The target was the ribonuclease P protein component from an Acidobacteriota bacterium.

Target sequence: MHGDEPYPLKPQGLPSNHRVRKRRDFERAYEEGKKVVTSEFALFARPNGLVHSRIGITTTRKLGTAVTRNKARRLVREAYRRHRNQIPTGFDFVFVVRSPLLDQKPSGLASILMAAAHQASQETVTA

Starting binder sequence: QELEEEISADEYELNKASKEDIIFYLAMIYMAFKDSVKFESIPTFKTYSEVKNYLKKMNKEELKELYYAMDEEHEEYLKALQ

All structures and effects on binding were computed from a model's assessment of the interface, and none was measured.

The first design made the change Glu75Arg in binder helix 3, where the glutamate had rested against target Lys62 in a salt bridge. Predicted affinity was essentially unchanged, and the starting sequence remained the working design. Arg75 found no lasting partner, and binder His74 lost its hydrogen bond to target Arg98, suggesting that neither polar link was essential.

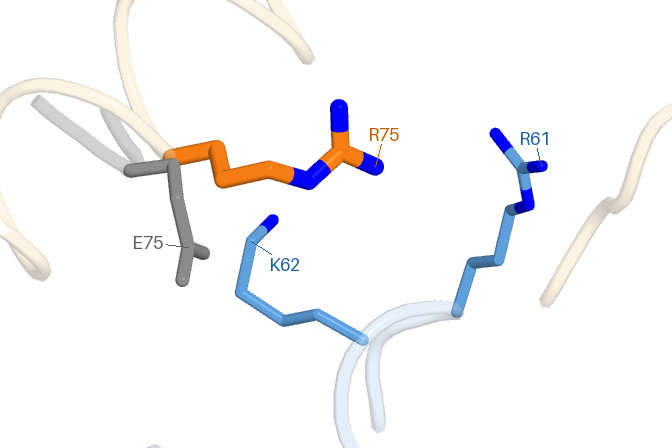
Glu75Arg near target Arg61 and Lys62, with the old side chain in gray, the new one in orange and target residues in blue. These views use one predicted model apiece and draw its polar contacts as dashes; the description keeps to bonds found in a majority of the models.

Leu3Pro altered the binder's N-terminal loop, where the leucine had only grazed target Arg19. Predicted affinity rose, and this became the working design. Pro3 made no persistent contact, but the binder shifted, bringing its Tyr25 against target Arg61 and its Leu78 against Arg98, while its Met31 left Phe44. Proline restricts the backbone and may have acted indirectly through the shape of the loop.

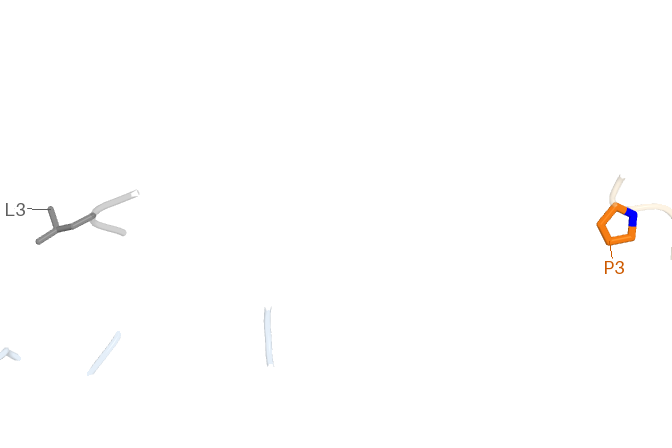
Leu3Pro, with the old binder laid onto the new pose and no target residue close enough to draw.

The next design combined Glu20Asn and Tyr25Glu in helix 1, Tyr48Phe in helix 2 and Leu81Ser in helix 3. Glu20 had brushed target Arg23, Tyr25 had held target Arg61, and Leu81 had no regular partner. Tyr48 had lain against target Glu27, Tyr30 and Glu31, hydrogen bonding to Glu27. The combination was computed to be unfavorable. Phe48 kept the packing but exchanged that bond for a backbone one to Glu31, and Glu25 added a salt bridge to Arg61. Lost packing elsewhere, including binder Phe24 on target Phe26, may have outweighed these gains.

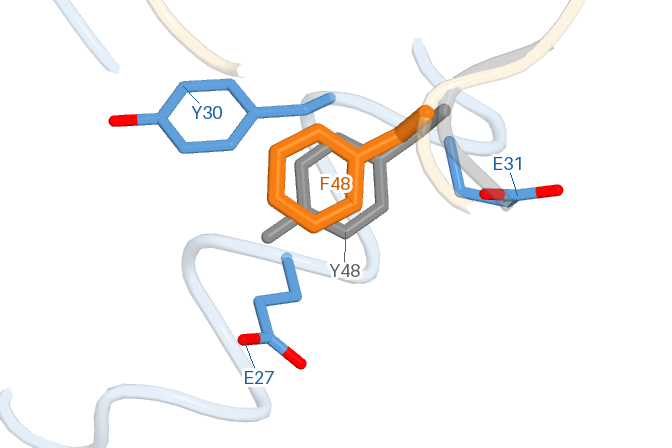
Tyr48Phe with target Glu27, Tyr30 and Glu31.

Leu14Val, Phe24Arg, His74Ala and Glu76Asp were tried together. Phe24, in helix 1, had nestled among target Arg23, Phe26, Glu27 and Tyr30, and His74 had hydrogen bonded to target Arg98; the other two had no steady contacts. This design was expected to be a much weaker binder. In a shifted pose, Arg24 paired with Glu27 but left both aromatic rings and sat beside the like-charged Arg23, which lost its salt bridge to binder Asp21. Ala74 no longer engaged the target. Repulsion and lost aromatic packing were plausible causes, although neither was isolated.

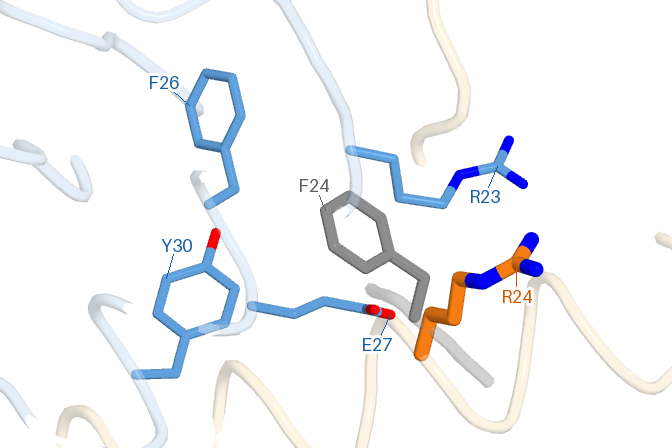
Phe24Arg with target Arg23, Phe26, Glu27 and Tyr30.

Tyr48Asn replaced the helix 2 ring that had spanned target Glu27, Tyr30 and Glu31. Predicted affinity fell sharply. Asn48 still touched Tyr30 and hydrogen bonded to Glu31, but no longer reached Glu27. Binder Ser49 also lost its hydrogen bonds to Glu31, and binder Ile29 left target Thr60. A small amide probably could not cover this stretch of target helix or support its neighbor as the ring had.

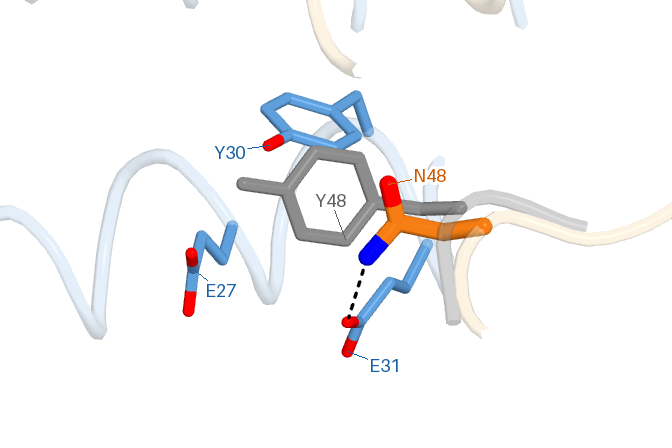
Tyr48Asn beside target Glu27, Tyr30 and Glu31.

Phe33Ile changed a helix 1 residue that had been seated against target Val37, Ala42, Val96 and Arg98. It was predicted to destabilize the complex severely. Ile33 made no stable contact, the pose moved, and binder Ala32 lost its hold on target Lys35 and Phe44. The shorter, β-branched side chain apparently could not fill this largely nonpolar site on the target's sheet.

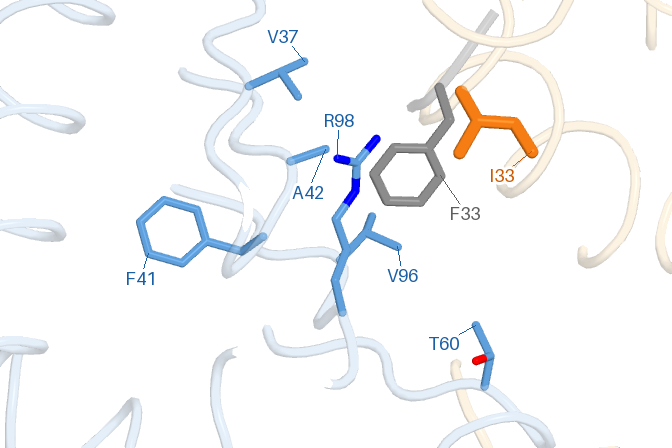
Phe33Ile with target Val37, Phe41, Ala42, Thr60, Val96 and Arg98.

Phe33Leu placed leucine at the same site, again removing the ring from the target's sheet. Predicted affinity fell, though less steeply than with isoleucine. Leu33 only skimmed target Lys35 and Arg98, and binder His74 and Leu78 lost their interactions with Arg98. The two substitutions suggested that hydrophobicity alone was insufficient here, and that the ring's size and flat face mattered.

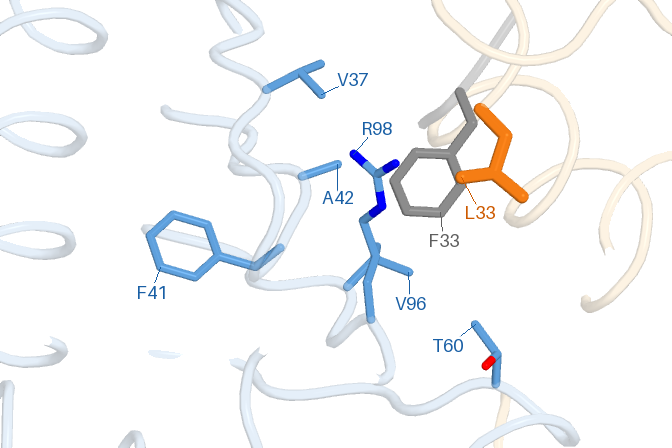
Phe33Leu with target Val37, Phe41, Ala42, Thr60, Val96 and Arg98.

Asp71Asn neutralized a helix 3 residue that had leaned on target Lys62 and formed a salt bridge with it. The change was computed to be roughly neutral and was not kept. Asn71 preserved the packing without the ion pair, which implied that this charge contributed little.

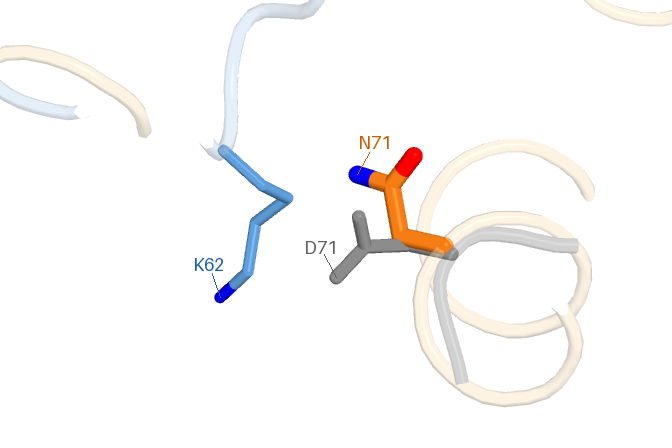
Asp71Asn beside target Lys62.

Another design joined Phe24Arg with Ile29Leu, Asn59Ser and Tyr67Phe. Phe24 had occupied the patch around target Phe26 and Tyr30, Ile29 had touched target Thr60, and Tyr67 in helix 3 had met target Arg61; the loop residue Asn59 had no regular partner. The result was expected to be a weaker binder. The pose shifted, leaving Arg24 against only the positively charged target Arg23. Leu29 scarcely reached Thr60, while Phe67 stayed on Arg61. A new salt bridge from binder Asp71 to Arg61 seemingly did not make up for the lost packing.

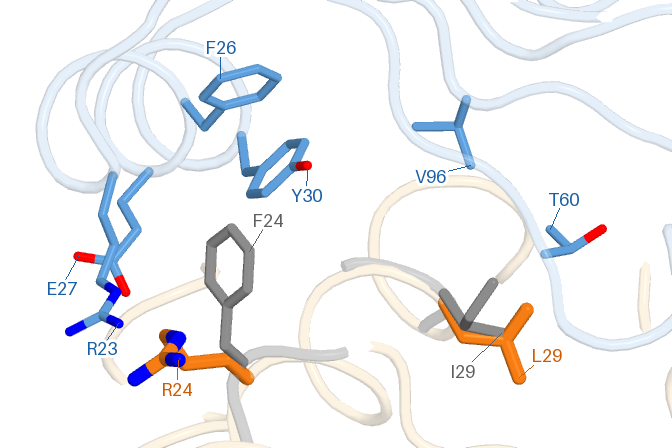
Phe24Arg and Ile29Leu with target Arg23, Phe26, Glu27, Tyr30, Thr60 and Val96.

Glu5Pro, Glu6Val, Ile7Glu and Glu11Trp all lay in the N-terminal loop, at positions with no sustained target contact in the working design. They were predicted to stabilize the complex, and all four were carried forward. Val6 settled against target Arg23 and Phe26. Glu7 formed a salt bridge with target Arg77 and hydrogen bonds with Arg73 and the Ile57 backbone. Pro5 and Trp11 made only glancing contacts, while binder Tyr12 gained packing against target Arg61 and Arg69. The loop appeared to have become an additional anchor, with an acid suited to the basic surface, though no single change could be credited.

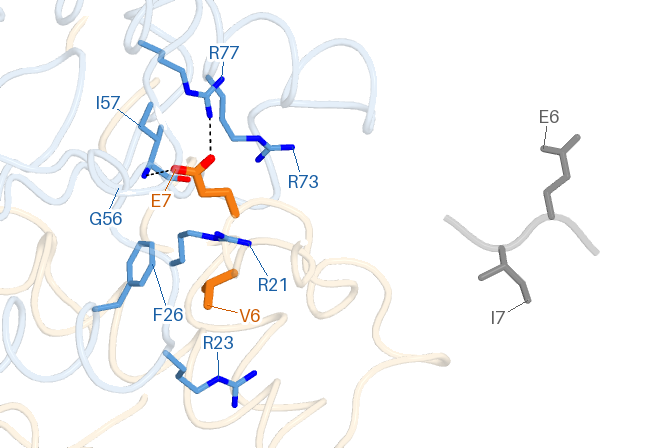
Ile7Glu and Glu6Val near target Arg23, Phe26, Ile57, Arg73 and Arg77, with the old binder laid onto the new pose.

Glu2Ile, Tyr12His, Tyr25Asn and Leu78Ile followed. In the loop, Glu2 had paired with target Arg21, and Tyr12 had contacted target Thr59, Arg61 and Arg69. Tyr25 had covered target Thr60 and Arg61, and Leu78 target Arg98 and Pro100. Predicted affinity fell. Ile2 and Asn25 disengaged, His12 retained only Arg69, and Ile78 only Pro100. Since every changed position gave up contacts, the cost may have been shared.

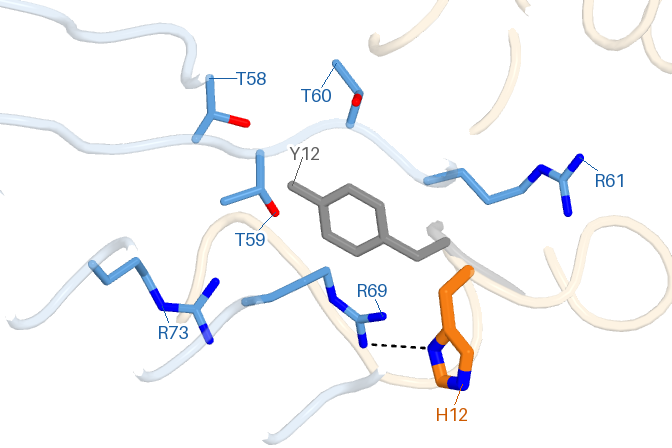
Tyr12His with target Thr58, Thr59, Thr60, Arg61, Arg69 and Arg73.

Lys52Arg exchanged the helix 2 lysine that had formed a salt bridge with target Glu27. Predicted affinity held about level, so the working design kept lysine. Arg52 made the same bridge, suggesting that either positive side chain served.

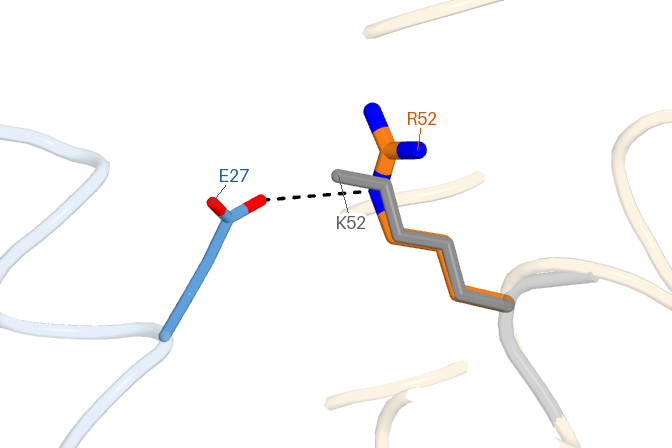
Lys52Arg beside target Glu27.

Phe24Arg was then combined with Tyr25Trp, Thr47Ala and Ser49Gln. Phe24 had lain along the target helix bearing Phe26 and Tyr30, and Tyr25 on target Thr60 and Arg61. The loop residue Thr47 had brushed target Glu31, to which Ser49 had hydrogen bonded. The set was computed to be strongly unfavorable. The binder shifted, and its Arg24 bridged to target Glu27 but again lay close to Arg23. Trp25 had no lasting contact, and Gln49 kept only the backbone bond. Losing the packing of adjacent aromatic residues probably contributed.

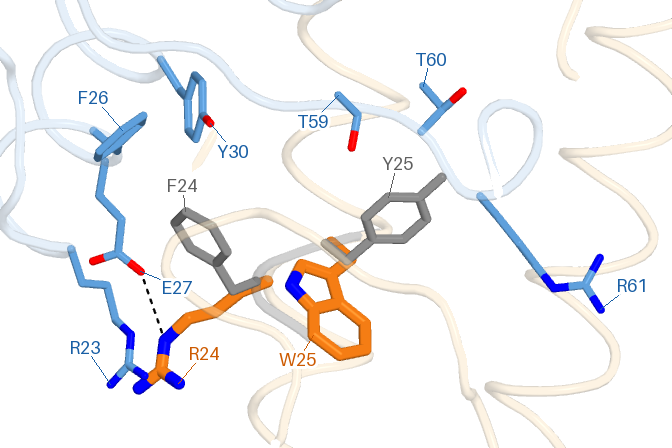
Phe24Arg and Tyr25Trp with target Arg23, Phe26, Glu27, Tyr30, Thr59, Thr60 and Arg61.

Asp10Thr altered a loop residue with no steady target partner in the working design. It was predicted to destabilize the complex. Thr10 likewise had no partner, and the only loss was the packing of binder Asp71 against target Lys62. The contacts did not explain this outcome.

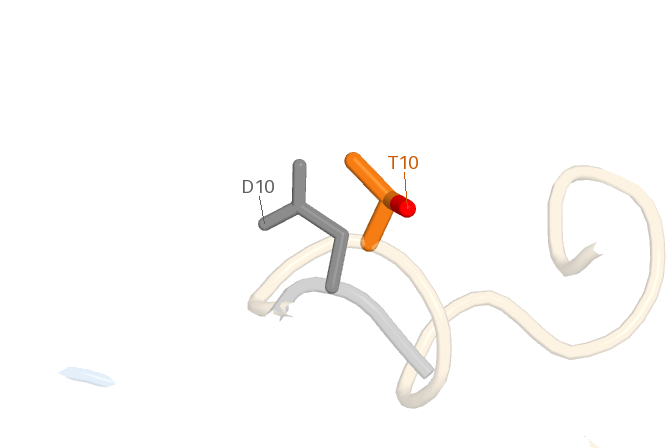
Asp10Thr, with no target residue near enough to draw.

Glu75Gln removed the charge from a helix 3 residue that by now only grazed target Lys62. Binding was expected to be about as strong as before, and the change was not adopted. Gln75 rested against Lys62 while binder Asp71 ceased to pack there. As with arginine earlier, the charge at position 75 seemed to matter little.

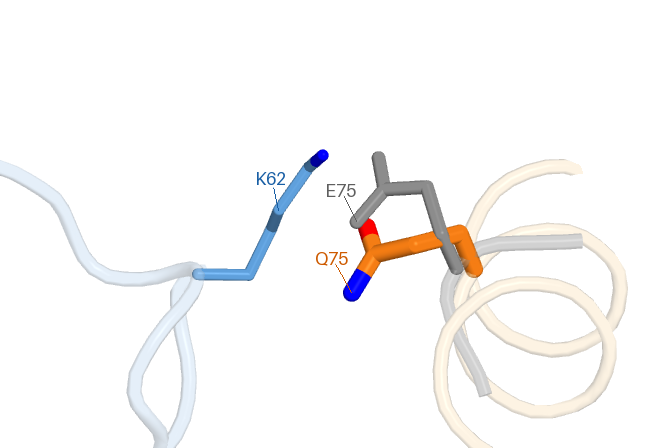
Glu75Gln beside target Lys62.

Glu2Pro, Tyr12Glu, Phe24Arg and His74Ala were introduced together. Glu2 had bridged to target Arg21, Tyr12 had engaged target Thr59, Arg61 and Arg69, Phe24 had covered the target's Phe26 and Tyr30 patch, and His74 had bonded to target Arg98. Predicted affinity fell by a wide margin. Pro2 lost the bridge, Glu12 made only a backbone hydrogen bond to Arg61, and Ala74 hardly reached Arg98. Arg24 again sat by target Arg23, whose bridge to binder Asp21 broke. New contacts from binder Glu7 and Ala9 apparently could not offset these losses.

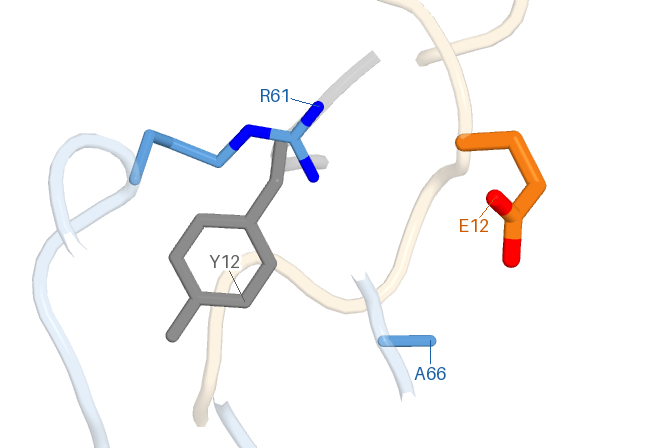
Tyr12Glu near target Arg61 and Ala66, with the old binder laid onto the new pose.

The best design overall carried Leu3Pro, Glu5Pro, Glu6Val, Ile7Glu and Glu11Trp, all in the N-terminal loop. Its interface was modelled with confidence, and it was expected to be a much stronger binder than the starting design.

Final binder sequence: QEPEPVESADWYELNKASKEDIIFYLAMIYMAFKDSVKFESIPTFKTYSEVKNYLKKMNKEELKELYYAMDEEHEEYLKALQ

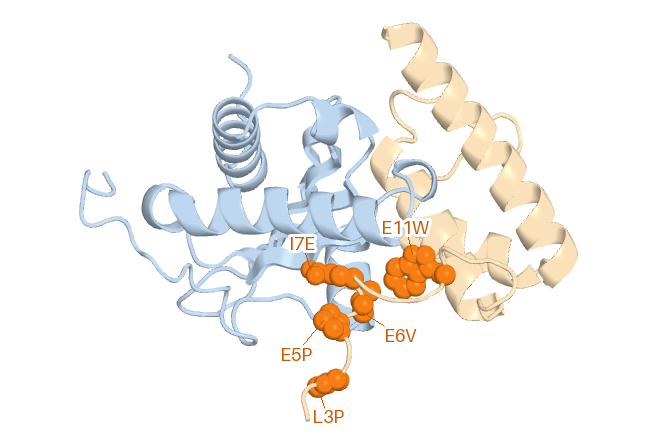
The final complex, with the target in pale blue, the binder in pale orange and the side chains that differ from the start as orange spheres.

Overall, the predictions favored a binder with aromatic anchors and an engaged N-terminal loop. Single changes gave the clearest support to binder Phe33, on the target's nonpolar sheet, and Tyr48, on the helix carrying target Glu27, Tyr30 and Glu31. Combined changes also pointed to keeping binder Phe24, Tyr25 and Tyr12, while the contacts of binder Met28 and Ala32 were never tested directly. The favored loop had proline at position 3 and, as part of a group of changes, a small nonpolar residue at 6 and an acid at 7 facing target Arg77. Binder position 52 accepted lysine or arginine, and the acids at 71 and 75 were individually dispensable.

The predictions argued against aliphatic side chains at binder position 33, a small amide at 48 and threonine at 10. Every design with arginine at 24, beside target Arg23, was also computed to be unfavorable, although that change never came alone. Despite the target's many charged residues, added salt bridges did not rescue designs that gave up aromatic packing.